Shaping a helical minibinder against a ribonuclease P protein

The starting design was a helical minibinder of 81 residues that laid its second and third helices against the ribonuclease P protein component from Tibeticola.

Target sequence: MHGPTRSASVGRLKTRAQFQQVLAAGVWVRSAHFALHRLDAAQGHALGAVVPKRWARRAVTRNAIRRQMLELGERALPLAPAGAYVLRLCAPFDPKVFESATSEPLRRAVRSELEALLRLALHRAAAAGGQPS

Starting design: MSEIEKIVDEIFKKKGIERDEELFLMAILIANLYLGENMKYKDAVEEVKELTGFNFKKYKKELKKIKKALKKVKKELKKEQ

Computed backbone of the complex, before any changes:
Amino acid sequence: MHGPTRSASVGRLKTRAQFQQVLAAGVWVRSAHFALHRLDAAQGHALGAVVPKRWARRAVTRNAIRRQMLELGERALPLAPAGAYVLRLCAPFDPKVFESATSEPLRRAVRSELEALLRLALHRAAAAGGQPS
Amino acid sequence: MSEIEKIVDEIFKKKGIERDEELFLMAILIANLYLGENMKYKDAVEEVKELTGFNFKKYKKELKKIKKALKKVKKELKKEQ
């Protein structure tokens, strides 16, 4: 019986102070619309999502992006170095292309970009672990 | 200590800004956006306000000193390009 395969689950950041500390650590990996912040820890993984109103005015849009951040981050980050992480929206999606707040094209674009960002992060972590510096 | 954190630490020391732990953290967040992401200073402050709920009014004098110092640092960094 394989009960503990989910022991690598990712916790959630809960407090304002936790978010602030991870954000203050700076950006580890960046894409066109997202930044991934990382604060190293001895063990474990924790994740938060930040979607500023400046970049997504409608709450339904912010909530949809936040959900995707958490879902995709929870799947990928157990493979990353132990630490606290924040995914943050840092640029607007073009309203001429994404006119609906929760359109399927927007959802696909967000998912595709986050998957690529997380894949890049894992690749970067693997390369750093294999090279003395 | 990150490069941004070192810059902010030096600003606090050089300008004689009393080290409030929360103000120091806010300055780092502003500097990350302003220096690290090339956001306009005003926009960086507004985003930090949204992210944290921090009452910047309490530290108006200190924030003026921080603003001036960060703008000077940004100018210096551009000269090195």
């Amino acid at each position: 019986m394989h009960g503990p395969t989910r022991s690598a689950s990712v916790g959630r950041l809960k407090t304002r102070a936790q978010f602030q500390q991870v954000l203050a650590a700076g950006v580890w990996v960046r894409s066109a619309h997202f930044a991934l912040h990382r604060l190293d820890a001895a063990q474990g993984h924790a994740l938060g999502a930040v979607v500023p109103k400046r970049w997504a005015r409608r709450a339904v849009t912010r909530n949809a992006i936040r959900r995707q951040m958490l879902e995709l981050g929870e799947r990928a980050l157990p493979l990353a170095p132990a630490g606290a992480y924040v995914l943050r929206l840092c640029a607007p999606f073009d309203p001429k292309v994404f006119e609906s707040a929760t359109s399927e094209p927007l959802r696909r674009a967000v998912r595709s970009e986050l998957e690529a960002l997380l894949r890049l992060a894992l690749h970067r972590a693997a390369a750093a672990g294999g090279q003395p510096s | 200590m990150s490069e941004i954190e070192k810059i902010v630490d030096e600003i606090f020391k050089k300008k004689g800004i009393e080290r409030d732990e929360e103000l120091f953290l806010m300055a780092i967040l502003i500097a990350n956006l302003y220096l690290g992401e090339n956001m306009k200073y005003k926009d960086a402050v507004e985003e930090v306000k949204e992210l944290t709920g921090f009452n910047f009014k309490k530290y108006k004098k200190e924030l003026k000193k921080i603003k001036k110092a960060l703008k000077k640092v940004k100018k210096e960094l551009k000269k090195e390009q």

On the binder's second helix, Leu25, Ile28 and Leu29 covered a target helix bearing Gln20, Leu23 and Ala24, while Glu37 formed salt bridges with the target's Arg30 and Arg88. On the third, Asp43, Glu47, Glu50 and Leu51 met the target stretch from Val50 to Arg54.

All structures and binding effects here were computed rather than measured, and may be mistaken. Each variant mutated the parent, meaning the best binder up to that point, and was compared with it.

Changing glutamate 50 to aspartate was predicted to weaken binding greatly. From the third helix, the glutamate had packed against the target's Pro52 and Lys53 and hydrogen bonded to the Lys53 backbone. Aspartate held no lasting contact, and the binder's Leu29 also left target Gln20. The charge was unchanged, so the likely problem was reach: aspartate is one methylene shorter.

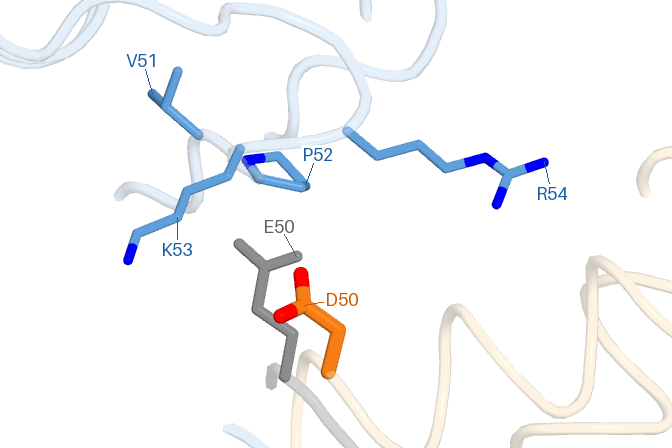
Glutamate 50 to aspartate near target Pro52, Lys53 and Arg54, with the old side chain gray, the new one orange and target residues blue. Throughout, dashed lines are the polar contacts of just the one model drawn; only those that persist from model to model count as bonds in the text.

Combining leucine 25 to threonine with glutamate 50 to aspartate made predicted affinity fall sharply. The leucine had rested on target Gln20, but this variant could not be placed reliably on the target, so its contacts were unknown. Since Asp50 alone had caused a large loss, the threonine could not be judged.

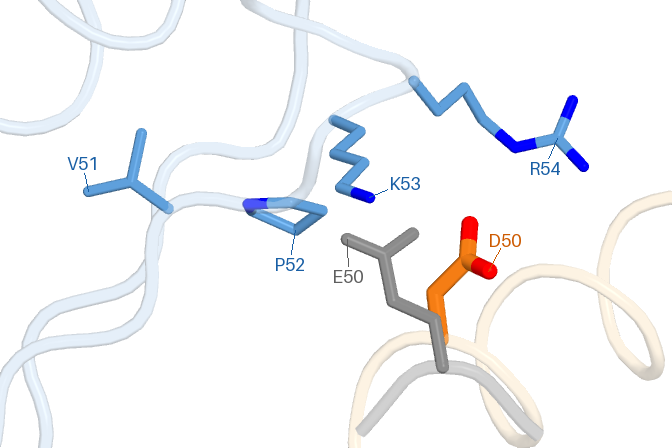
Glutamate 50 to aspartate, with target Val51, Pro52, Lys53 and Arg54.

Glutamate 47 to aspartate, together with glutamate 50 to aspartate, was strongly disfavored by the calculation. Glu47, also on the third helix, had lain against target Pro52 and paired with target Arg88. Again no trustworthy binding arrangement emerged, and the effect of shortening residue 47 could not be separated from that of Asp50. The starting design remained the parent.

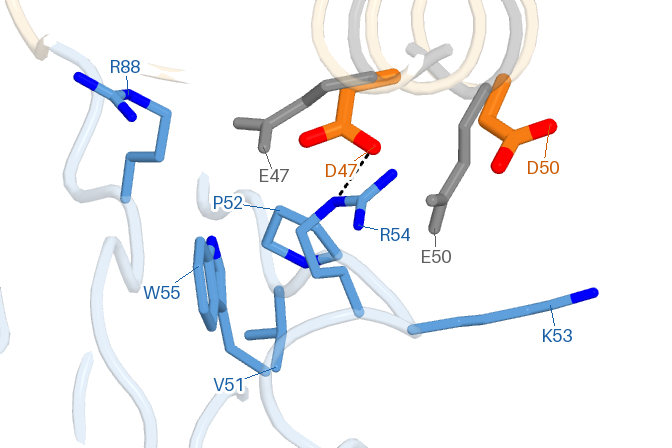
Glutamates 47 and 50 to aspartate, with target Pro52, Lys53, Arg54, Trp55 and Arg88.

Serine 2 to threonine plus leucine 29 to isoleucine was predicted to strengthen binding. Residue 2, at the binder's amino end, had no stable target contact in either form. Ile29 covered the same target residues as leucine, Gln20, Leu23 and Ala24. Elsewhere the binder lost hydrogen bonds from Asn32 to the target's Leu23 backbone and from the Thr52 backbone to target Arg16. Isoleucine's branched shape may have fitted better, but the contacts did not explain the gain, and neither mutation was tested alone. Both were carried forward.

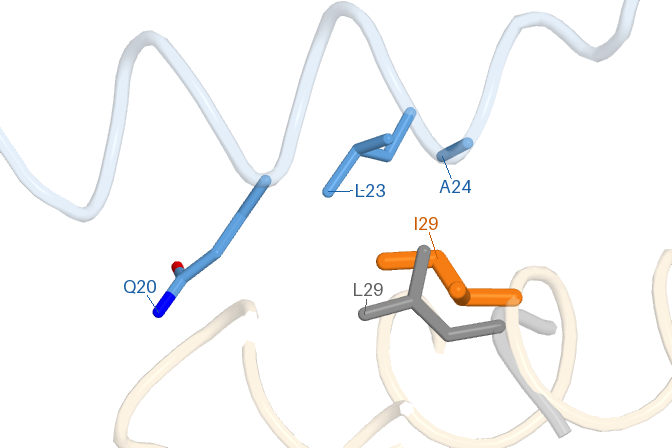
Leucine 29 to isoleucine, with target Gln20, Leu23 and Ala24.

With methionine 26 to leucine, predicted affinity was essentially unchanged. Neither hydrophobic side chain engaged the target consistently from this second-helix position. A hydrogen bond appeared between binder Glu22 and target Gln20 without evident benefit, and the methionine stayed.

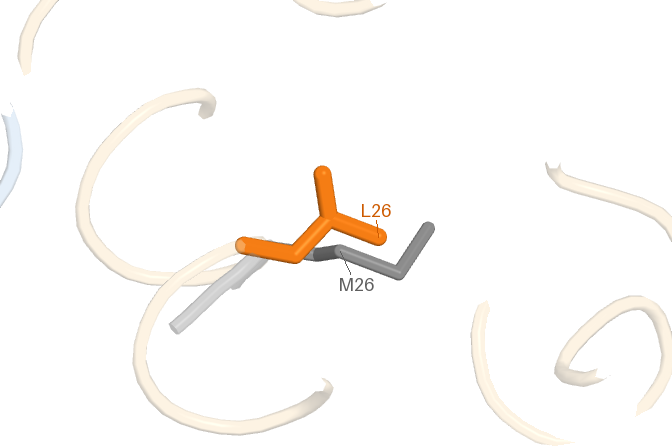
Methionine 26 to leucine, with no target residue near enough to draw.

Mutating leucine 23 to phenylalanine in the binder increased predicted affinity. Neither side chain held a target contact, but the neighboring Glu22 now formed a salt bridge with target Arg16 and both packed against and hydrogen bonded to target Gln20. Binder Glu47 lost its salt bridge to target Arg88. The larger ring may have acted indirectly, adjusting how the second helix sat within the binder. This variant became the parent.

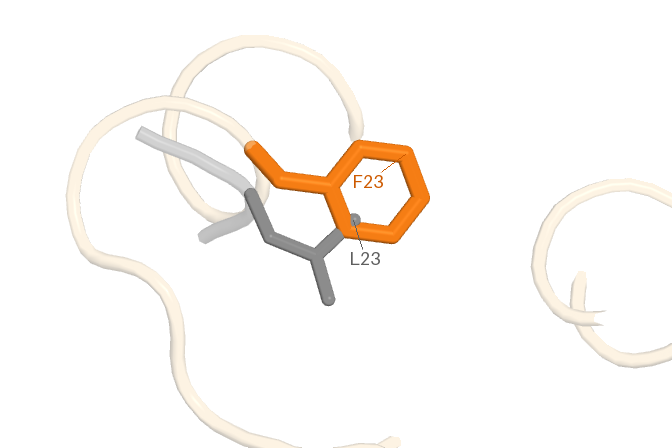
Leucine 23 to phenylalanine in the binder, with no target residue within drawing range.

Leucine 25 to threonine, this time alone, was predicted to stabilize the complex. In this parent the leucine only grazed the target's Gln21 and Ala24. Threonine packed against target Gln20 and hydrogen bonded to Gln21, although binder Glu47 came away from target Pro52. A small side chain with both a methyl and a hydroxyl plausibly suited these polar glutamines, and its earlier poor showing probably reflected the accompanying Asp50. Thr25 was retained.

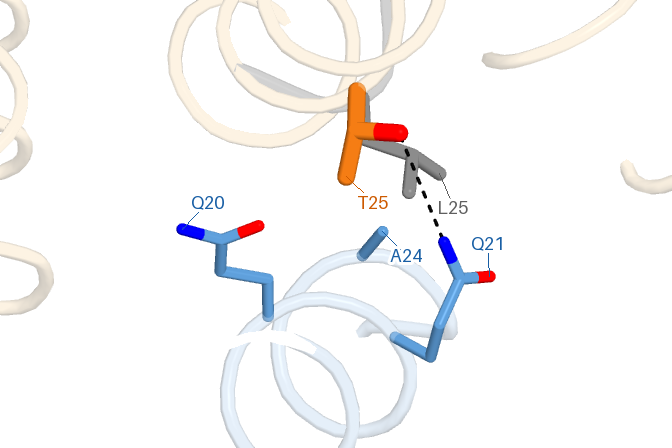
Leucine 25 to threonine, with target Gln20, Gln21 and Ala24.

The calculation disfavored glycine 36 to phenylalanine. The glycine, late in the second helix, had no regular target contact, and the ring merely brushed target Arg30. The added bulk thus bought little, and may have strained a backbone that preferred glycine, which was kept.

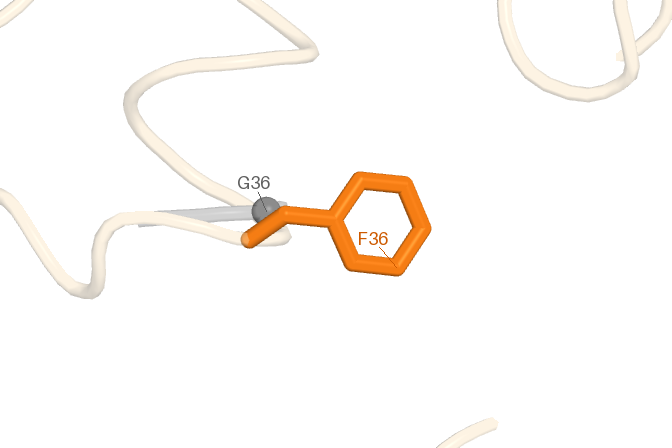
Glycine 36 to phenylalanine, with no target residue close enough to show.

Methionine 26 to leucine, repeated on the newer parent, again left predicted affinity level. Met26 by now lay against target Gln20, and leucine did the same. Binder Glu47 regained target Pro52, while binder Leu51 lost target Arg88. Either hydrophobic residue appeared adequate, and the parent stood.

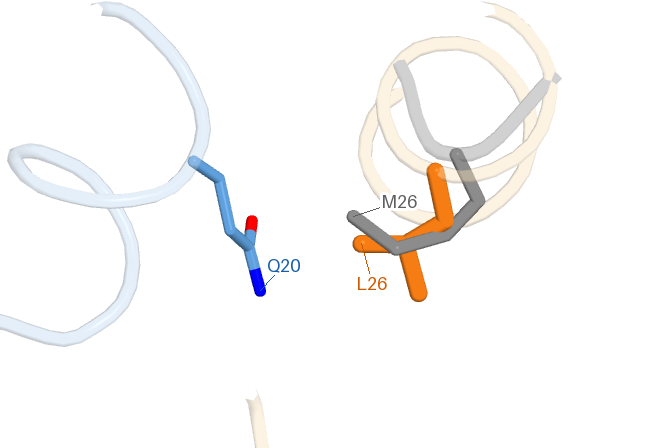
Methionine 26 to leucine, with target Gln20.

Aspartate 20 to glutamate was predicted neither to strengthen nor to weaken binding. In this binder loop, neither acid had a persistent target partner, so side-chain length seemed unimportant. It was not adopted.

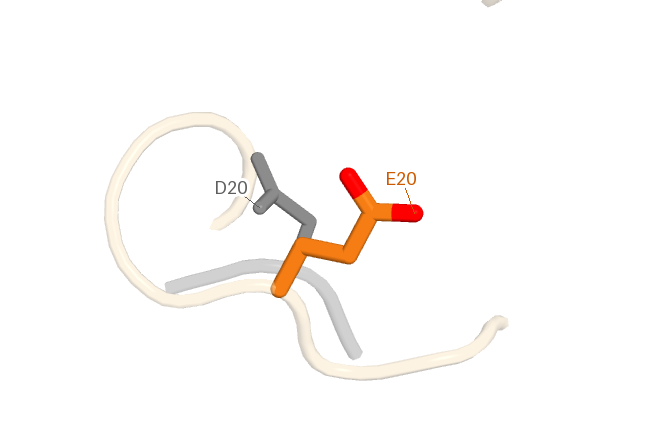
Aspartate 20 to glutamate, with no target residue near enough to appear.

For alanine 69 to glycine, predicted stability of the complex was about the same. This fourth-helix position made no sustained target contact before or after. Glycine generally suits helices less well than alanine, but no cost showed here. The alanine remained.

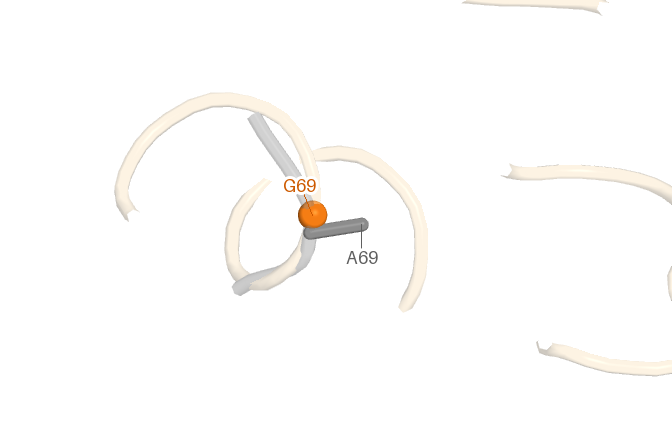
Alanine 69 to glycine, with no target residue in drawing range.

Glutamate 80 to glutamine was neither favored nor disfavored by the calculation. It removed a charge at the end of the fourth helix, where neither residue engaged the target. Binder Glu47 touched target Pro52 again, but the parent was kept.

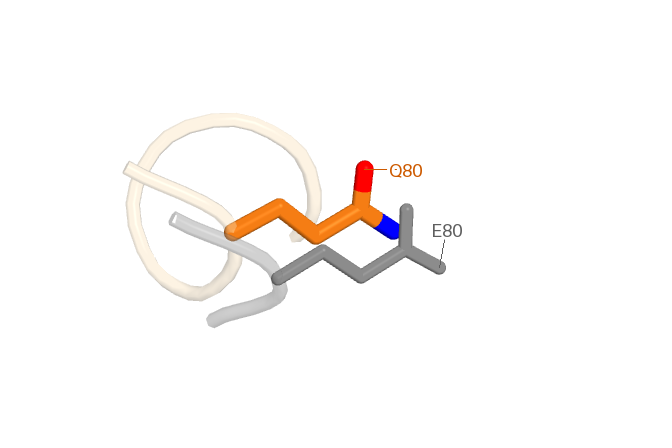
Glutamate 80 to glutamine, with no target residue close enough to include.

Exchanging methionine 39 for leucine hardly moved predicted affinity. Neither residue, in the loop between the second and third helices, settled against the target. Binder Glu22 stopped packing on target Gln20 at no apparent cost, and the mutation was set aside.

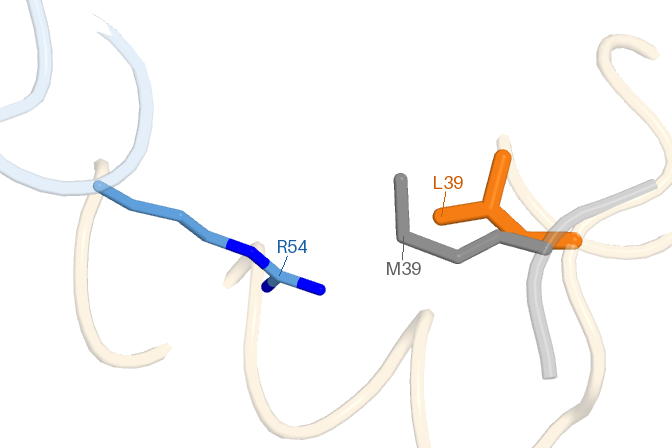
Methionine 39 to leucine, with target Arg54.

Leucine 51 to glutamine was predicted to destabilize the complex severely. From the third helix, the leucine had packed against the target's Val50, Pro52 and Arg88. Glutamine kept Val50 and reached target Leu23, but lost the other two. The binder's Thr52 backbone regained its hydrogen bond to target Arg16, while Glu22 no longer packed on target Gln20. A polar amide among largely nonpolar neighbors probably gave up water without finding a hydrogen-bond partner. Leucine stayed.

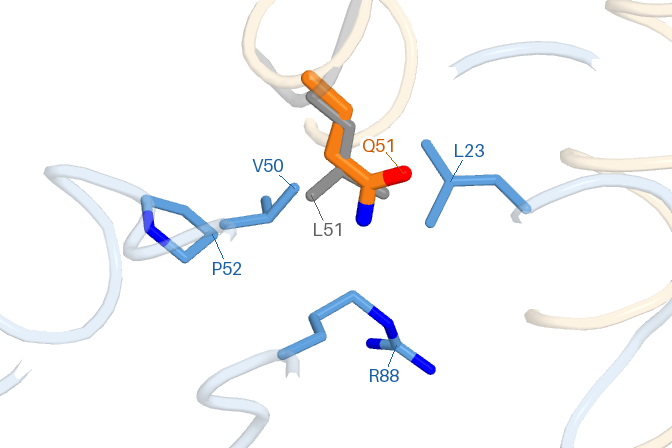
Leucine 51 to glutamine, with target Leu23, Val50, Pro52 and Arg88.

After mutation of aspartate 43 to isoleucine, predicted affinity held about steady. The third-helix aspartate had met target Arg54 through packing, a salt bridge and a backbone hydrogen bond, and isoleucine kept only the packing. Meanwhile binder Glu47, Leu51 and Thr52 gained contacts with target Pro52, Leu23 and Arg16, respectively. Either these compensated or the salt bridge was worth little, as is common for pairs exposed to water. The parent was unchanged.

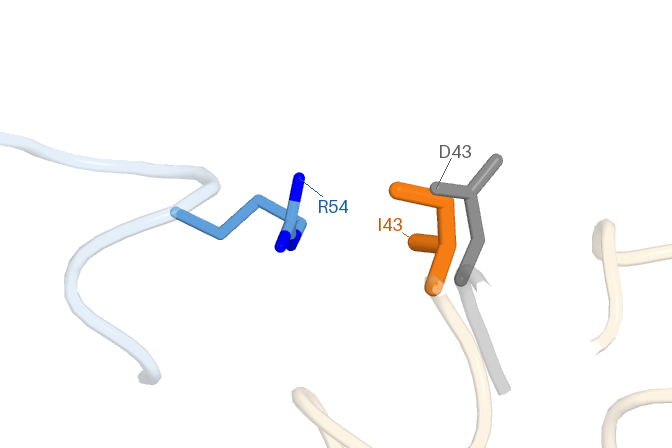
Aspartate 43 to isoleucine, with target Arg54.

Isoleucine 28 to valine had no clear effect on predicted binding. Both side chains rested on target Ala24 from the second helix, suggesting that isoleucine's extra carbon was dispensable. Binder Leu51 and Thr52 again picked up target Leu23 and Arg16, but isoleucine was retained.

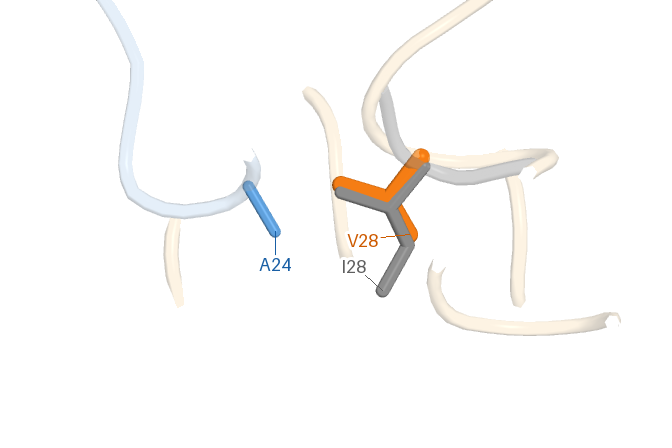
Isoleucine 28 to valine, with target Ala24.

With leucine 33 to glutamine, predicted affinity decreased. Both residues only skimmed target Arg88 from the second helix, and binder Glu47, Leu51 and Thr52 even gained contacts with target Pro52, Leu23 and Arg16. The contacts therefore did not account for the loss; perhaps leucine supported the binder's own hydrophobic packing. This variant was dropped.

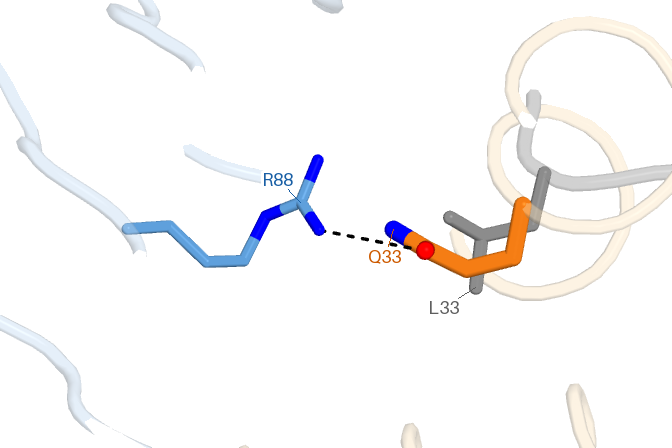
Leucine 33 to glutamine, with target Arg88.

The best design overall carried serine 2 to threonine, leucine 23 to phenylalanine, leucine 25 to threonine and leucine 29 to isoleucine. Its interface was modelled confidently, and it was predicted to bind much more strongly than the starting design.

Final design: MTEIEKIVDEIFKKKGIERDEEFFTMAIIIANLYLGENMKYKDAVEEVKELTGFNFKKYKKELKKIKKALKKVKKELKKEQ

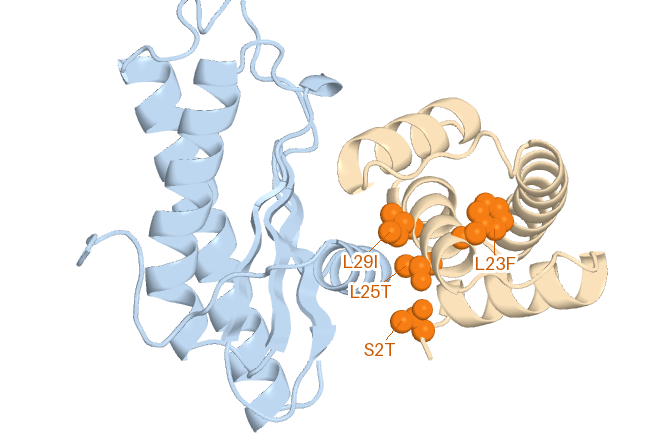
The final complex, with the target pale blue, the binder pale orange and side chains that differ from the start as orange spheres.

The predictions favored a binder that held two neighboring parts of this target. Against the target helix bearing Gln20, Gln21, Leu23 and Ala24, they favored a small hydrogen-bonding threonine at binder position 25, beside hydrophobic residues at 26, 28 and 29, with some latitude at 26 and 28. Binder Glu22 and Asn32 added hydrogen bonds there, and Phe23 seemed to help indirectly.

Against the target stretch from Val50 to Trp55, the predictions favored glutamate at binder position 50, long enough to reach the Lys53 backbone, and nonpolar leucine at 51. Binder Glu37 paired with target Arg30 and Arg88, and Glu47 and Asp43 with target Arg54, though the charge at 43 was replaceable. The changes to avoid, by the calculation, were above all shortening Glu50 or making Leu51 polar, followed by a bulky ring at 36 or a polar amide at 33.